The target is a bacterial DUF3764 domain-containing protein: MTETTVLDFRLSNSFEEYRDHMNAPEQQAMFAQMGVSTFYIGVCKDDPTRATVMFQGPENVLHDVFINPETKPVVEASGHVYDGTVITRWLA

The starting design is a 63-residue minibinder: MKFSKEEFEKLVEEFKKFAKEYRKVKNDPKATPEEKKEAKDLLNIAQMKLVNAIYLFRKEKKQ

Every structure and binding outcome described here comes from computation rather than experiment.

According to the structural model, the first candidate, F8Y, decreases binding relative to the starting design, which serves as the reference. F8, in binder helix 1, rests against target E70. Tyrosine adds only a hydroxyl, but the mutant cannot be placed reliably on the target, so its contacts offer no explanation.

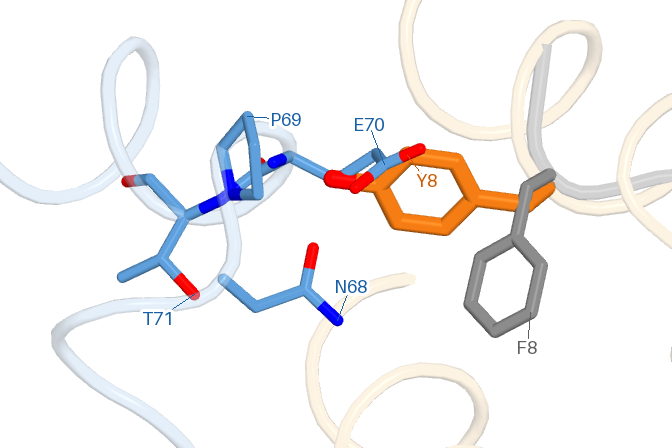
F8Y overlaid on the earlier pose beside target N68, P69, E70 and T71, with the old side chain gray, the new one orange and target residues blue. Each close-up shows one of several predicted models, with close polar atoms joined by dashes; the description keeps to bonds found in a majority of the models.

Swap in V51L/F57Y, both in helix 2, and predicted binding ends up weaker. Binder V51 sits among the hydrophobic target residues M30, M34 and V74, whereas F57 only grazes target N68. No dependable pose emerges, and neither mutation can be blamed individually. The reference stands.

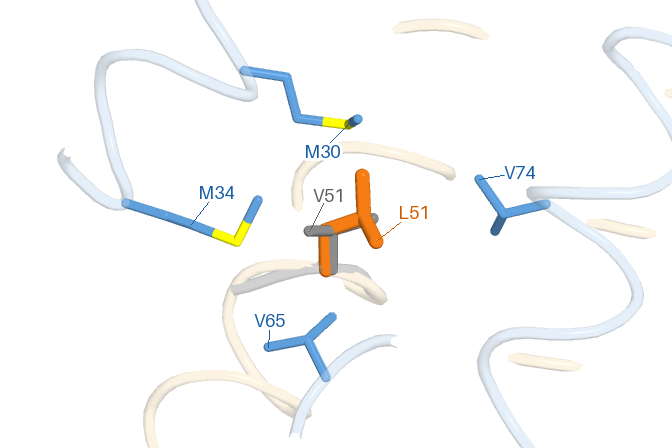
V51L overlaid on the earlier pose, with target M30, M34, V65 and V74.

Introduced into the reference, R58N produces essentially no net change in modelled binding. The helix 2 arginine lies against target V61 and D64. The shorter asparagine leaves V61 but stays on D64 and hydrogen-bonds to its backbone, while binder Y55 loses target V65. The new bond may offset the lost packing. R58N is not kept.

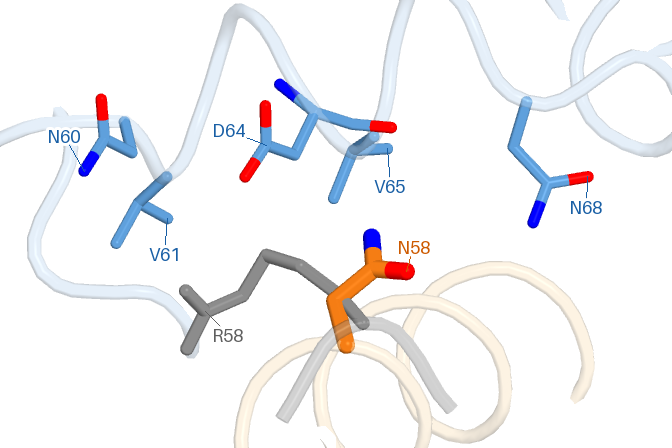
R58N with target N60, V61, D64, V65 and N68.

The N44H mutant is expected to bind far less avidly than the reference and is discarded. N44, in binder helix 2, contacts target E26. The larger imidazole ring may fit poorly where the amide sat, but the mutant's placement is too uncertain to confirm this.

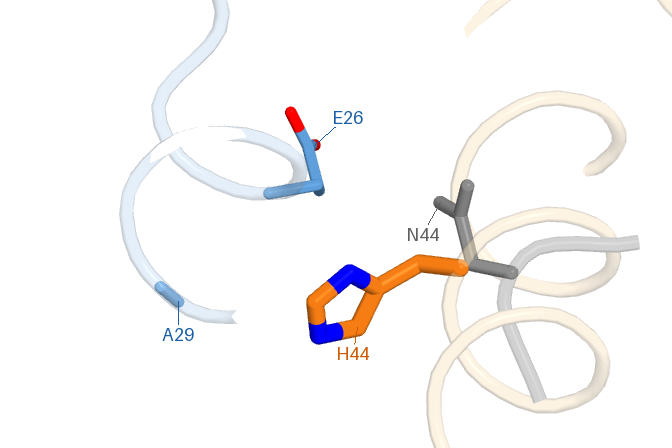
N44H with target E26 and A29.

In the structural model, I54M/Y55M decreases binding. In helix 2, I54 nestles among target V65, N68, E70 and T71, of which methionine retains only T71. M55 keeps the tyrosine's contacts with target M34 and V61 but misses V65, and binder V51 loses target V74. Flexible methionines seem to fill this surface less well, and the pair is dropped.

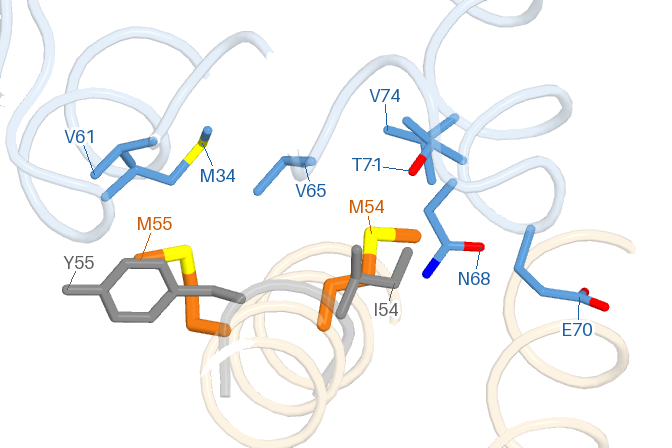
I54M/Y55M with target M34, V61, V65, N68, E70, T71 and V74.

With F8V swapped in, the design ends up a stronger binder by prediction and becomes the reference. Valine rests on target E70 as phenylalanine did, and binder E9 now lies near that like-charged residue. These contacts do not explain the gain, although a compact aliphatic group may fit here more easily than an aromatic ring.

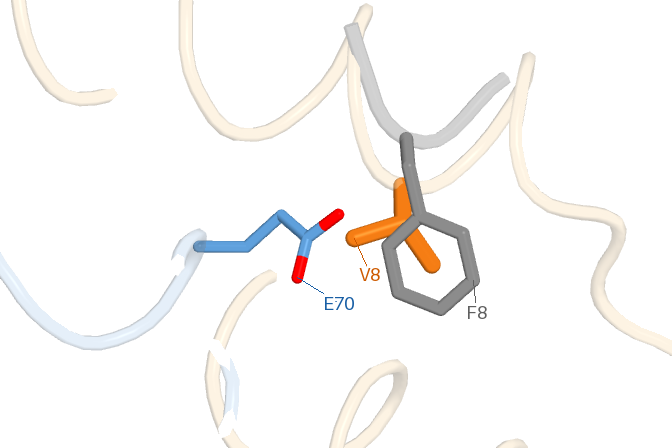
F8V with target E70.

Introduced into this reference, L50P/I54L produces a large predicted loss in binding and is rejected. Binder L50 contacted target V74, and I54 the patch around target T71, but neither replacement holds a stable contact. The binder shifts, pulling V8 and V12 off target E70 and K16 off target P73. Proline plausibly distorts helix 2, though its effect is not isolated.

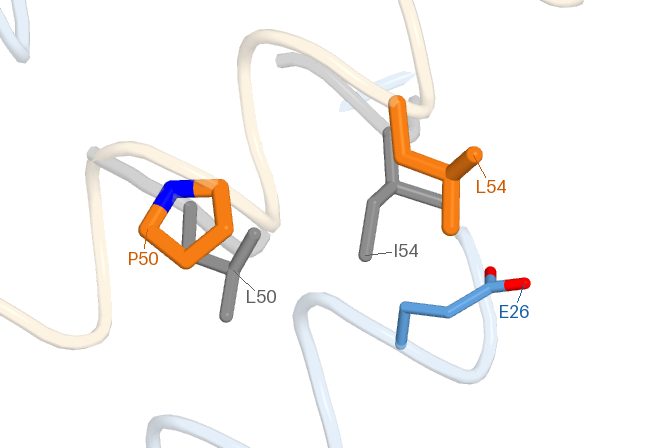
L50P/I54L with target E26, the old binder overlaid on the new pose.

The R23K/N52T mutant is expected to bind about as well as the reference, which is retained. Position 23, in helix 1, has no persistent target contact with either basic side chain. In helix 2, N52 packs against and hydrogen-bonds to target Q33, which threonine merely brushes, so that bond appears dispensable.

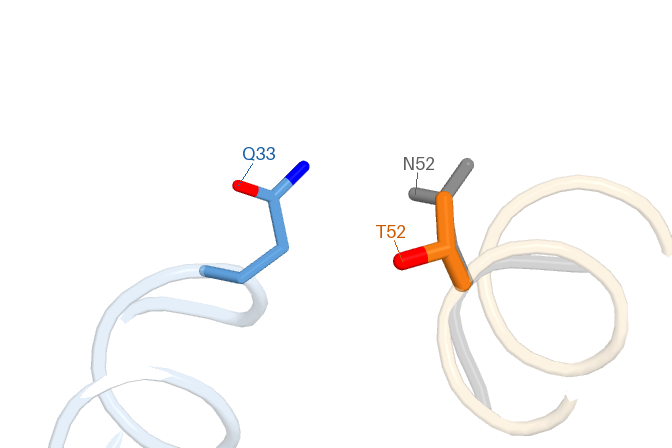
N52T with target Q33.

According to the model, V51M/K62R increases binding, and both mutations are carried forward. M51 keeps the valine's contacts with target M30 and V74 but gives up M34. Near the end of helix 2, K62 scarcely reached target D64 in the reference. Arginine forms a salt bridge with it and leans on target N60, despite approaching the target's positive R89. This pairing may contribute, but the mutations are not tested separately.

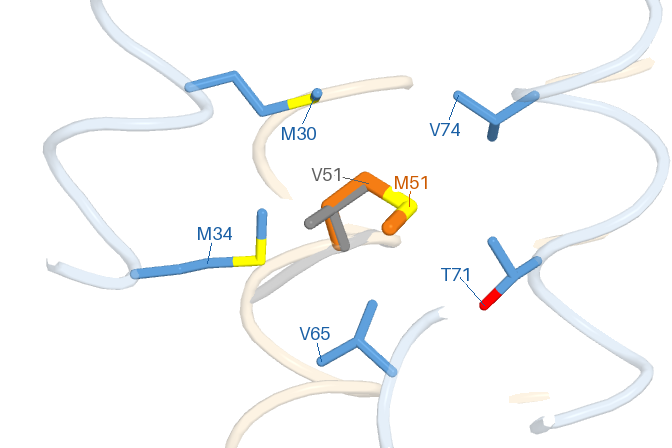
V51M with target M30, M34, V65, T71 and V74.

Swap in E9K/F57I and computed binding ends up stronger, making this candidate the reference. E9K removes a helix 1 negative charge near target E70, and F57I ends a glancing contact with target N68. Neither new side chain engages the target steadily. Binder R58 gains a salt bridge to target D64, while L50 and Y55 lose target V74 and V65, respectively. Better charge complementarity is a plausible reason for the pair's gain.

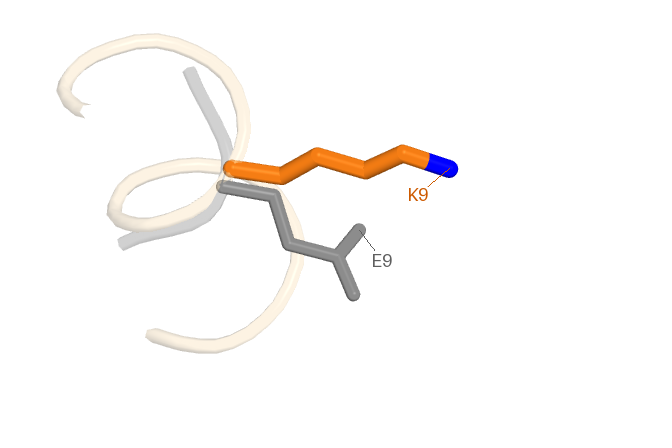
E9K, with no target residue near enough to be drawn.

Added to the reference, V8L/Y55F produces no appreciable change in predicted binding and is not adopted. Leucine takes over the valine's contact with target E70, and phenylalanine covers target M34 and V61 as tyrosine did. Unless the two effects cancel, the tyrosine hydroxyl matters little and position 8 accepts a somewhat larger aliphatic group.

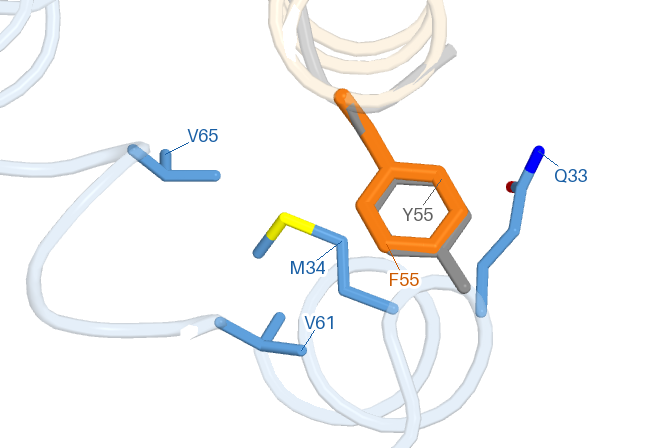
Y55F with target Q33, M34, V61 and V65.

The Q47I/R58K mutant should, by prediction, bind far less avidly than the reference. Q47, in binder helix 2, hydrogen-bonds to target Q27 while lying against M30 and V74, and an isoleucine side chain cannot make that bond. The binder docks differently, with I47 on target M30 and Q33, and K58 paired with target E26 instead of D64. Either lost polar contact could underlie the rearrangement, and neither mutation is kept.

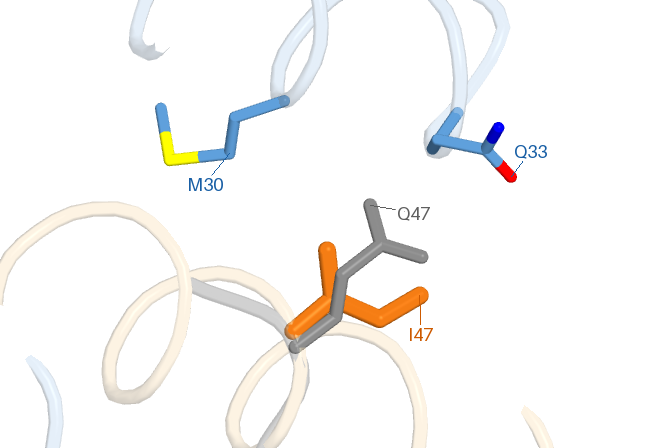
Q47I with target M30 and Q33, the old binder overlaid on the new pose.

The structural model indicates that F15W/Y55E decreases binding, so the reference stands. In helix 1, tryptophan preserves the phenylalanine's packing against target P73, V74 and A77. E55, however, leaves target M34 and only skims V61 and V65. Binder M51 loses a contact with target T71 and R58 its salt bridge, while R62 hydrogen-bonds to target N60 but nears R89. A carboxylate facing a hydrophobic patch is the likelier liability, though it is not tested alone.

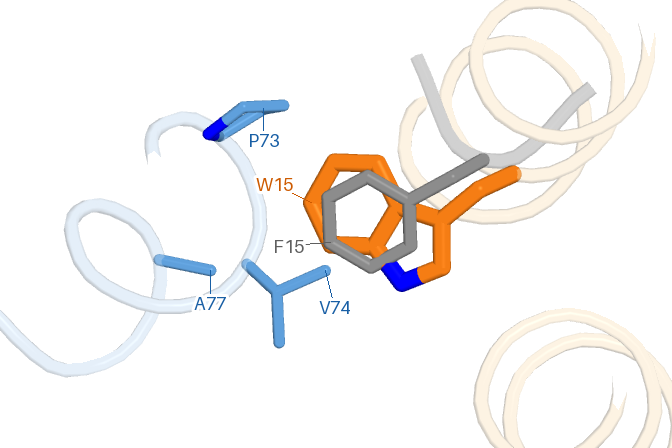
F15W with target P73, V74 and A77.

With V8F/F15Y swapped in, the design ends up a much weaker binder in the model and is set aside. The pose changes, and these helix 1 positions lose their hold on target E70 and on P73, V74 and A77, respectively. Restoring F8 reverses an earlier gain, and a hydroxyl at position 15 may suit its nonpolar site poorly.

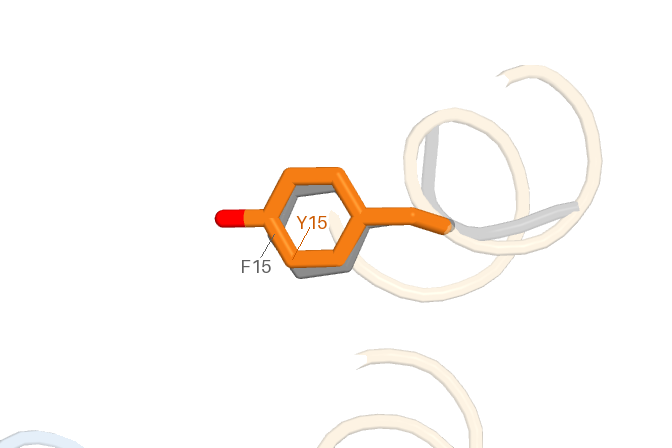
F15Y, the old binder overlaid on the new pose, with no target residue near enough to be drawn.

Introduced alone into the reference, F15Q produces a large loss in computed binding and is rejected. Glutamine still touches target P73 and V74 and hydrogen-bonds to the P73 backbone, but loses A77. Binder Q47 parts from target Q27 and M30, and binder D41 approaches the target's like-charged E26, although L50 regains target V74. The new bond apparently cannot replace aromatic packing.

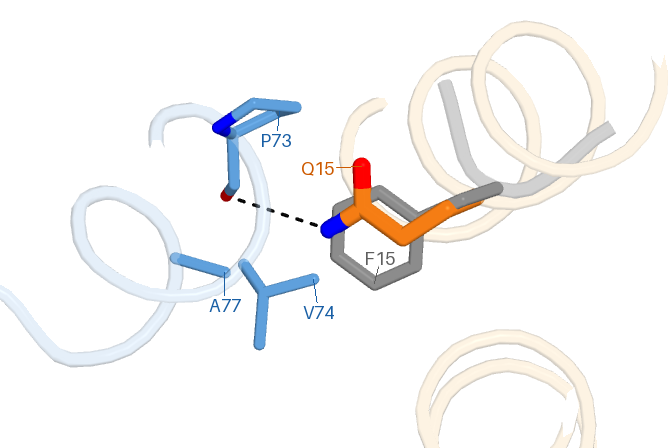
F15Q with target P73, V74 and A77.

The N52T/R58T mutant is expected to bind more avidly than the reference and replaces it. Binder position 52 only grazes target Q33 before and after. T58 stays against target D64 but gives up the arginine's salt bridge and its contact with target V61, while binder R62 comes near target R89. The contacts do not account for this gain.

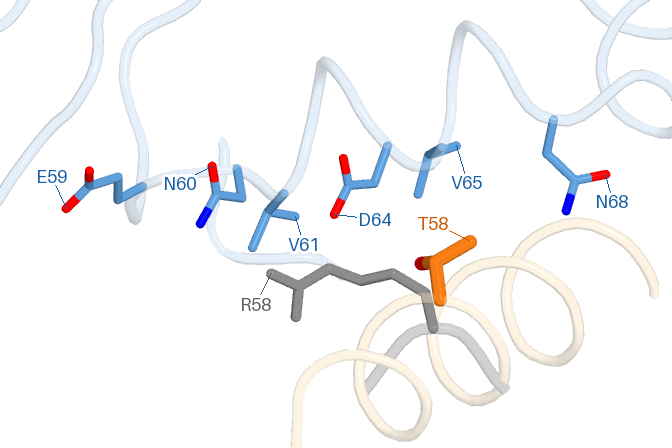
R58T with target E59, N60, V61, D64, V65 and N68.

The best design overall carries F8V/E9K/V51M/N52T/F57I/R58T/K62R, has a confidently modelled interface and is predicted to bind far better than the start: MKFSKEEVKKLVEEFKKFAKEYRKVKNDPKATPEEKKEAKDLLNIAQMKLMTAIYLITKEKRQ

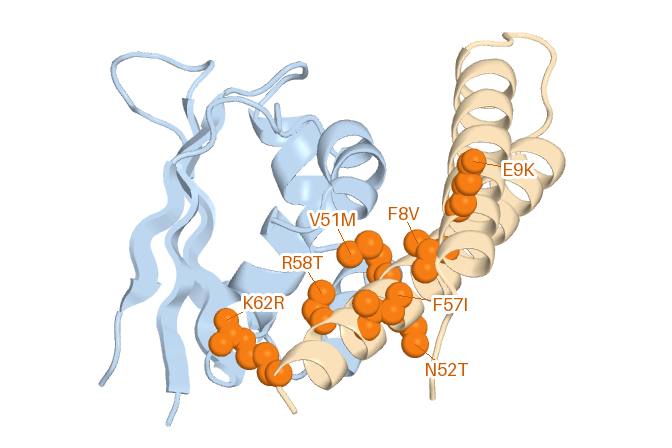
The final complex, with the target pale blue, the binder pale orange and side chains that differ from the start as orange spheres.

Against this target, the predictions favor hydrophobic packing flanked by polar contacts. On binder helix 1, they prefer a compact aliphatic residue at position 8, joining V12 against target E70, and phenylalanine at 15 over target P73, V74 and A77, with binder K16 also on P73.

On helix 2, the favored design keeps N44 against target E26 and Q47 hydrogen-bonded to target Q27. Methionines at 48 and 51 cover target M30, isoleucine at 54 fills the patch around target V65 and T71, and an aromatic ring at 55 meets target M34 and V61. Arginine at 62 pairs with target D64, while a small polar residue suffices at 58.

The predictions disfavor aromatic residues at binder position 8, glutamine at 15 and histidine at 44. With less certainty, because these changes came in pairs, they also argue against acidic residues at 9 or 55, proline within helix 2, and replacing Q47 or I54.